# Substitutions in a minibinder against a streptococcal TIR domain-containing protein

The target was a TIR domain-containing protein from *Streptococcus*.

Target sequence: MRLYLSKHQDRHQSLIETLDAYGIAYELVDFEQLKKEDVLEWMRLSPDCFAFLTPTCLIYKRRDNLPFSRFLDIIWDNRARSLRLPLIVDKGHVYPDVTLEDLRTFLPRELKAEKRQALKALLSV

Starting binder: SKKKLIKRLYEEYEEIREKYPPELAKTVFYAMFKAYFKDNEYFTENLEEFVEAILDVNDEESFEKIMIKYVFQ

In silico complex, binder last:
């Protein structure tokens, strides 16, 4: 698992804390560490290769006669606003604009069972 | 027309090959042709084979032949 952060790192601390609490192994990629190759890999992995682009960025795609390589330059040069961050890449899947609720999808089955057992024990009192 | 489209796509193909190292160019081709032909089910199912086929193309005629095989059958 890789977690790609936006430039607003302080807004994503709860995601990091939740992944750590789940015991999930992940690599953290800060916005300053983002590479063009990462964005191209997201395009390769995503069934809709533009699913991780913001609506503002998608407006440029609608311009007539825009070569694809020029669109890539626009995406990259404006990556602070063009990408739906934070984003997770896990097991060949891309999850743009990840929320705390979305993290439940990554919770290990064994940990979910343990949390259910703890809750059941509490409620039986 | 088909020929006008093929010529335009060949020009983009050449630009991408010049702009990116080979491994990145392959990924860019994958993304670009997936986006351009998303509504073509046969092409989408054979996209990887198509991308492998165009990597060694050096002229528009060879590119056109591959486009006809995968896109315009």
């Amino acid at each position: 698992m890789r977690l790609y952060l936006s430039k607003h790192q302080d807004r994503h601390q709860s995601l990091i804390e939740t992944l750590d609490a789940y015991g999930i192994a992940y690599e953290l990629v800060d916005f300053e560490q983002l590479k063009k190759e990462d964005v191209l890999e997201w395009m390769r992995l995503s069934p809709d290769c533009f699913a991780f682009l913001t609506p503002t960025c998608l407006i440029y795609k609608r311009r007539d006669n825009l070569p694809f390589s020029r669109f890539l330059d626009i995406i990259w040069d404006n990556r602070a606003r063009s990408l739906r961050l934070p984003l997770i890449v896990d097991k060949g899947h891309v999850y743009p604009d990840v929320t705390l609720e979305d993290l439940r999808t990554f919770l290990p089955r064994e940990l979910k069972a343990e949390k259910r057992q703890a809750l059941k024990a509490l409620l039986s009192v | 027309s088909k020929k006008k489209l093929i010529k335009r796509l060949y020009e983009e193909y050449e630009e991408i090959r010049e702009k990116y190292p080979p491994e990145l160019a392959k990924t860019v081709f994958y993304a670009m042709f997936k986006a351009y032909f998303k509504d073509n089910e046969y092409f989408t199912e054979n996209l990887e084979e198509f991308v492998e086929a165009i990597l060694d193309v050096n002229d528009e005629e060879s590119f056109e032949k591959i486009m006809i095989k995968y896109v315009f059958q």

All structures and outcomes were computed rather than measured, each effect coming from a comparison of predicted interfaces.

## The two helices at the binding face

Step 1 substituted T27→L in helix 2 of the binder, and predicted binding improved. T27 had rested against target L40, whereas leucine kept that contact and also reached target E37. A longer, nonpolar side chain probably covered this part of the target helix more fully. The variant became the baseline, the design on which further substitutions were made and judged.

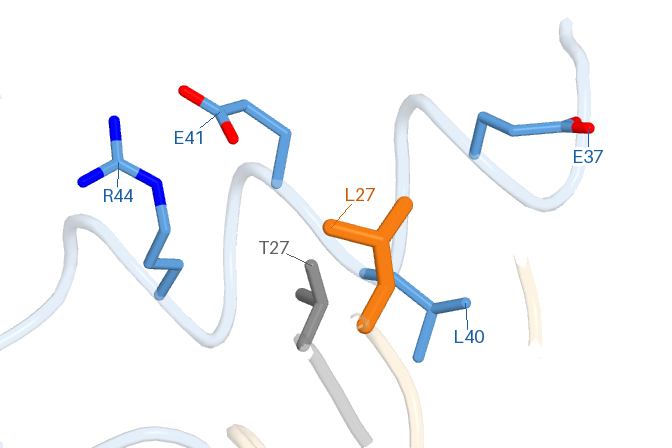
T27→L beside target E37, L40, E41 and R44, with the old side chain in gray, the new one in orange and target residues in blue. These views use one predicted model apiece and draw its polar contacts as dashes; the text follows the consensus of the predictions, so the two can differ.

In step 2, E12→N in binder helix 1 ranked far worse than the baseline. E12 had lain against target P67 and formed a hydrogen bond to the backbone of target F68. Asparagine only grazed P67, and binder K34 lost its contact with target C49. The shorter side chain apparently could not reach the target backbone.

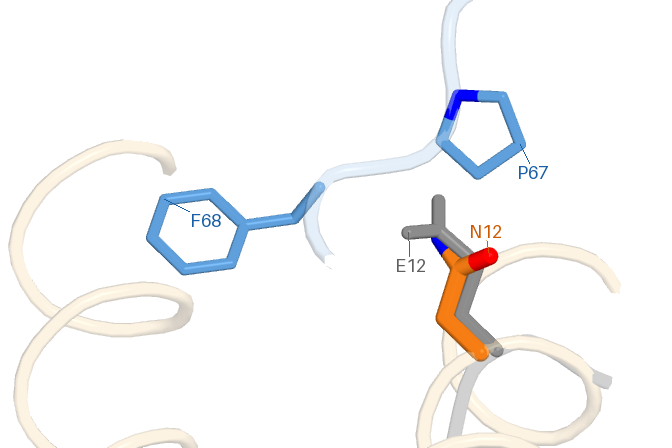
E12→N beside target P67 and F68.

Step 3 combined E15→D in helix 1 with V28→A in helix 2, and predicted binding was reduced. Either acid at position 15 merely brushed target S69. V28, however, had nestled among target L40, F68 and L72, which alanine scarcely reached. Binder Y20 gained contact with L72, while K34 lost target C49. An underfilled hydrophobic patch was the likely cause, although neither substitution was tested alone.

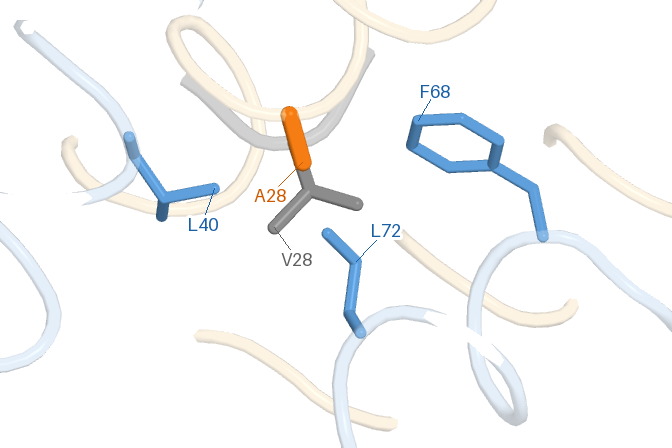
V28→A among target L40, F68 and L72.

With R8→K in helix 1 and L27→I in helix 2, step 4 ranked far worse. Lysine, like arginine, made only marginal contact with target N65. Isoleucine retained target L40 but lost E37, and the contact between binder K34 and target C49 disappeared. Isoleucine branches close to the backbone, as threonine does, which may have limited its reach. These modest changes did not fully explain so large a decline.

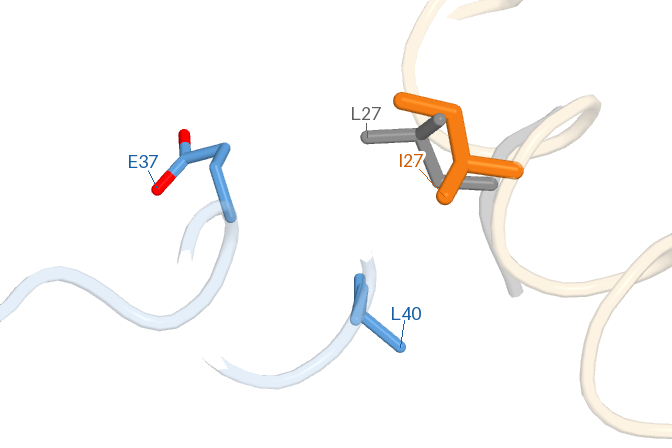
L27→I beside target E37 and L40.

## The surface around target F68

Step 5, A31→D in helix 2, was predicted to destabilize the complex severely. The alanine methyl group had sat against target M43 and F68; with aspartate, the model could not place the binder reliably. Burying a carboxylate among nonpolar side chains strips away its water without supplying new partners, a plausible reason for the result.

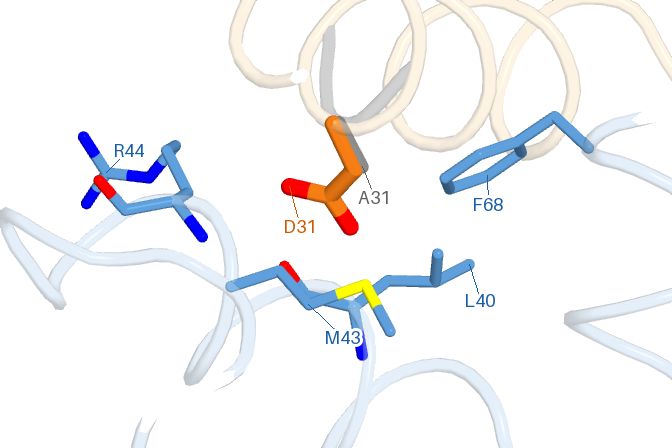
A31→D, with the variant laid onto the earlier design's pose, near target L40, M43, R44 and F68.

The neighboring substitution M32→V, in step 6, made the design less likely to bind, by the model. Valine preserved methionine's contact with target F68 and added target S69, with which binder E12 also gained packing and hydrogen bonds. Yet binder V28 lost target F68 and L72, and binder A31 lost F68. The new polar interactions seemingly did not repay the lost hydrophobic packing.

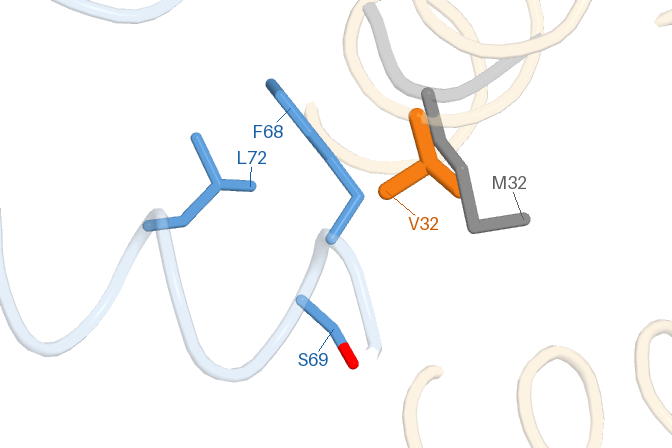
M32→V near target F68, S69 and L72.

Step 7 paired E12→P in helix 1 with Y30→H in helix 2, and predicted binding fell sharply. In the baseline, E12 engaged target P67 and F68, and Y30 leaned on target R44. The variant gave no dependable binding geometry. Proline lacks glutamate's hydrogen-bonding side chain and tends to disrupt helices, but its effect could not be separated from that of histidine.

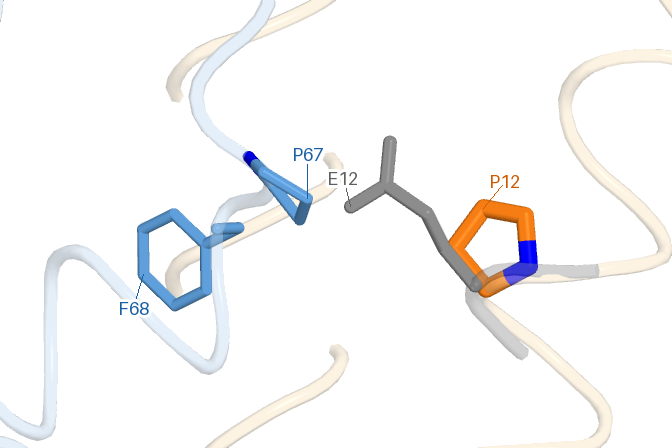
E12→P beside target P67 and F68.

E12→D, in step 8, ranked far worse. Aspartate kept the negative charge but only skimmed target P67 and F68, and the backbone hydrogen bond was gone. Together with the asparagine variant, this suggested that charge was insufficient: position 12 needed the reach of glutamate's extra methylene group.

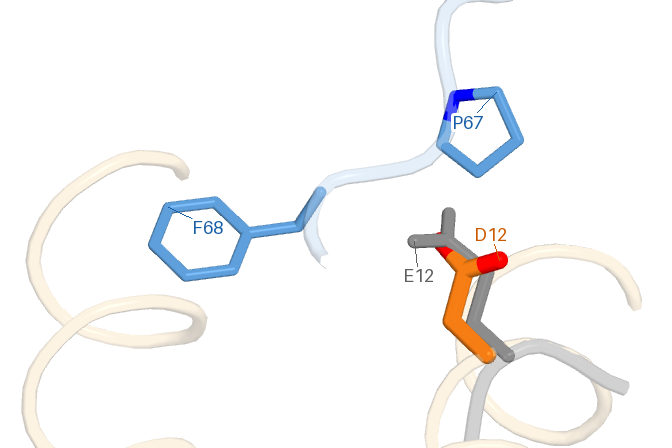
E12→D beside target P67 and F68.

Step 9 introduced Y36→F in helix 2, which reduced predicted binding. In the baseline, Y36 was hydrogen-bonded to the backbone of target F68. Phenylalanine made no persistent target contact, and binder K34 lost target C49. Because the two side chains differ only by a hydroxyl, that group probably tethered the ring to the target.

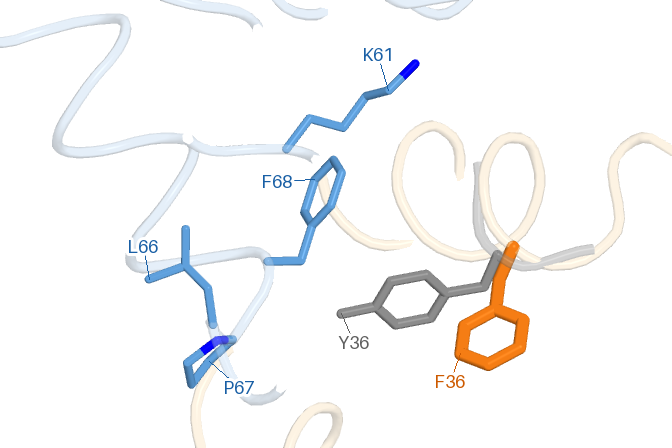
Y36→F near target K61, L66, P67 and F68.

## The borders of the hydrophobic patch

In step 10, the design carrying R8→N in helix 1 ranked worse. Arginine had lightly touched N65 in a target loop, whereas asparagine had no lasting partner on the target. Length or positive charge may have helped here, though so faint a contact offered little explanation.

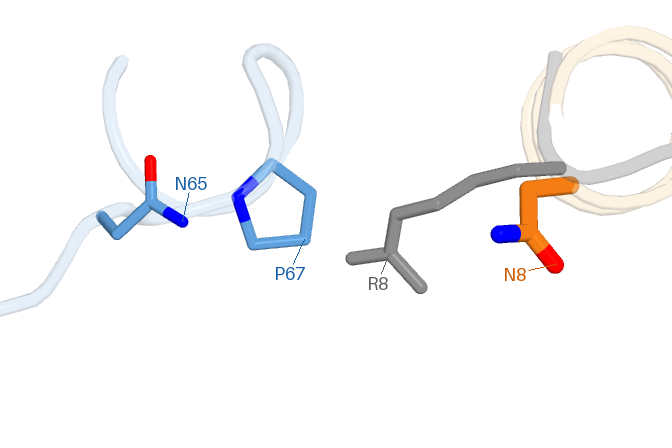
R8→N near target N65 and P67.

Step 11, Y36→D, was predicted to destabilize the complex. The hydrogen bond to the backbone of target F68 vanished, and no stable contact replaced it. Phenylalanine had offered a ring without a polar tip, and aspartate offered polarity without length. Tyrosine presumably suited the site by supplying both.

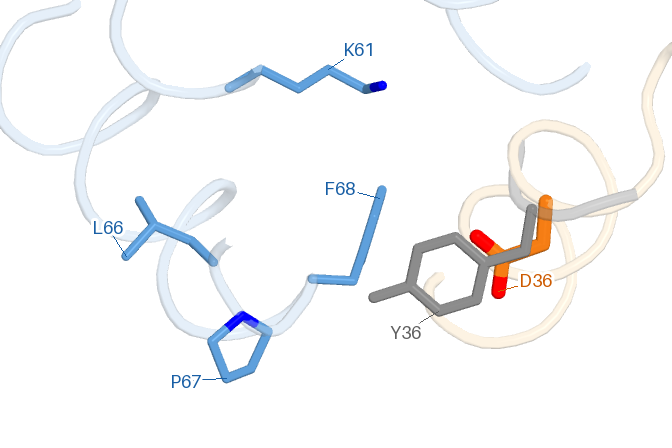
Y36→D near target K61, L66, P67 and F68.

Step 12 joined L24→E and L27→I, both early in helix 2, and predicted binding declined. Each leucine had covered target E37 and L40. The new glutamate put a negative charge near E37, while isoleucine retained only L40. Binder Y36 gained packing against target F68, and K34 lost target C49. Charge repulsion and poorer packing could both have contributed.

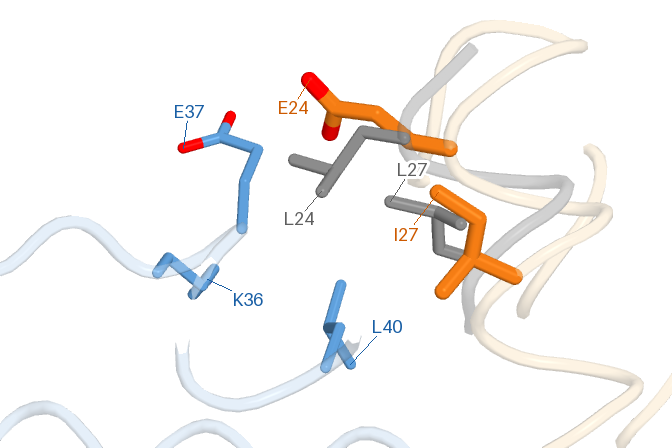
L24→E and L27→I near target K36, E37 and L40.

Step 13 combined Y20→A, in the loop between the helices, with Y36→F, leaving the design much less likely to bind, by the model. Y20 had loosely bordered target K36, S69, L72 and D73, and binder Y36 had bonded to the target F68 backbone. Neither replacement maintained a target contact. Binder K19 lost its salt bridge to target D73 and lay near the positive target R70, while binder L24 and K34 lost target L40 and C49, respectively. Since Y36→F alone had cost less, Y20 probably mattered, perhaps by positioning its neighbors.

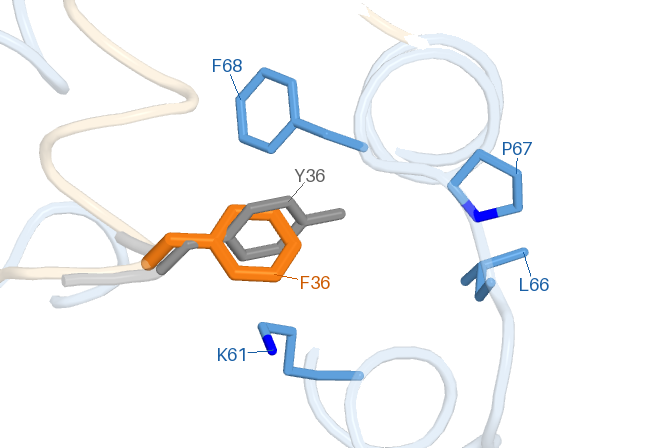
Y36→F near target K61, L66, P67 and F68.

E12→V and Y36→I together, in step 14, greatly reduced predicted binding. Both original residues had formed hydrogen bonds to the backbone of target F68, which neither nonpolar side chain could do, and the binder's placement became uncertain. The result agreed with earlier substitutions at these positions but did not reveal the share of each.

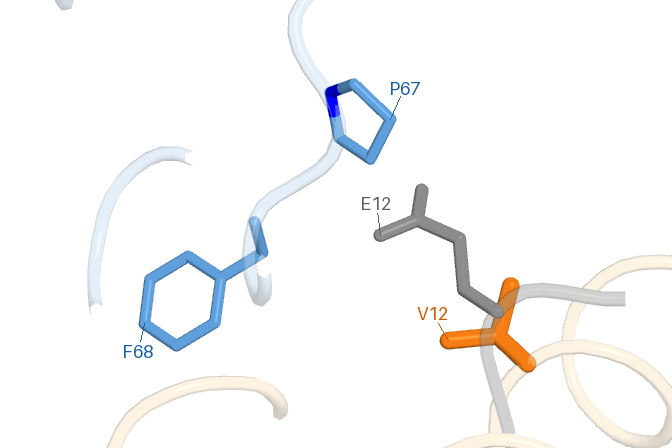
E12→V beside target P67 and F68.

Step 15 substituted I16→A in helix 1 and ranked worse. Isoleucine's glancing contact with target S69 was lost, although binder E15 gained a hydrogen bond to that serine. The contacts did not explain the decline; isoleucine may have supported the binder's own packing.

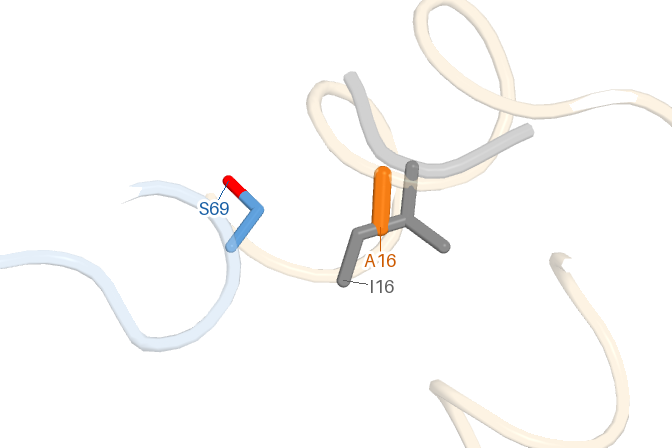
I16→A near target S69.

## The helix end at target M43 and R44

In step 16, Y30→A and K34→E in helix 2 were predicted to destabilize the complex strongly. Alanine still touched target R44, as tyrosine had. K34 had donated hydrogen bonds to the backbone of target M43, R44 and S46 and rested against C49, but glutamate only brushed R44 and C49. Binder L24 and L27 also lost target L40. Backbone carbonyls exposed at the end of a helix favor a positive donor, so charge reversal was a plausible cause, though it was not isolated.

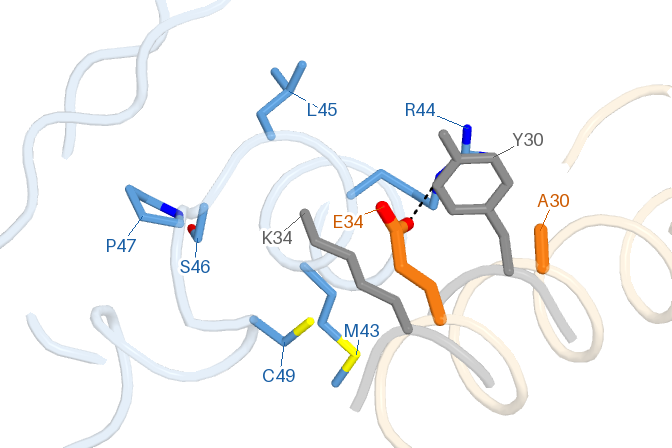
K34→E and Y30→A near target M43, R44, L45, S46, P47 and C49.

Step 17 paired E15→D with A31→V, and predicted binding improved. D15 gave up glutamate's faint contact with target S69. V31 kept alanine's contacts with target M43 and F68 and added R44. Nearby, binder L27 exchanged target E37 for R44, and binder Y36 gained packing on F68 as V28 lost it. Valine probably filled the nonpolar site more completely, without the charge that aspartate had brought there, but neither substitution was tested alone. Both were carried into the baseline.

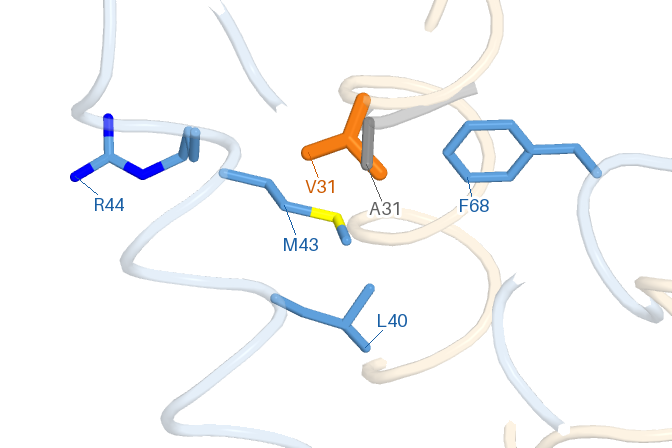
A31→V among target L40, M43, R44 and F68.

## The interface as a whole

The best design carried E15→D, T27→L and A31→V. It ranked far better than the starting binder, and its interface was predicted with confidence.

Final binder: SKKKLIKRLYEEYEDIREKYPPELAKLVFYVMFKAYFKDNEYFTENLEEFVEAILDVNDEESFEKIMIKYVFQ

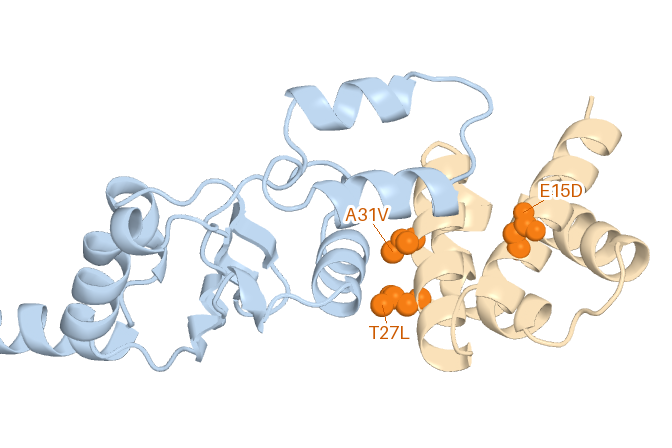
The final complex, with the target in pale blue, the binder in pale orange and the side chains that differ from the start as orange spheres.

The predictions favored a nonpolar face on binder helix 2. L24, L27 and V28 covered target L40, with V28 also reaching L72. Binder V31 and M32 met target F68, V31 also met M43, and binder A35 and Y30 lay against target F50 and R44, respectively.

Around this face, the model preferred long polar side chains. Binder E12 and Y36 bonded to the target F68 backbone, and K34 to the backbone of target M43, R44 and S46. Binder K19 paired with target D73, and R8 formed a hydrogen bond to target N65. Bulky residues at binder positions 16 and 20 also appeared useful despite their light contacts.

The predictions argued against shortening the polar side chains, removing the Y36 hydroxyl, replacing M32 with valine or burying a charge at position 31. Less directly, the paired substitutions argued against acids at positions 24 and 34, isoleucine at 27 and alanine at 28.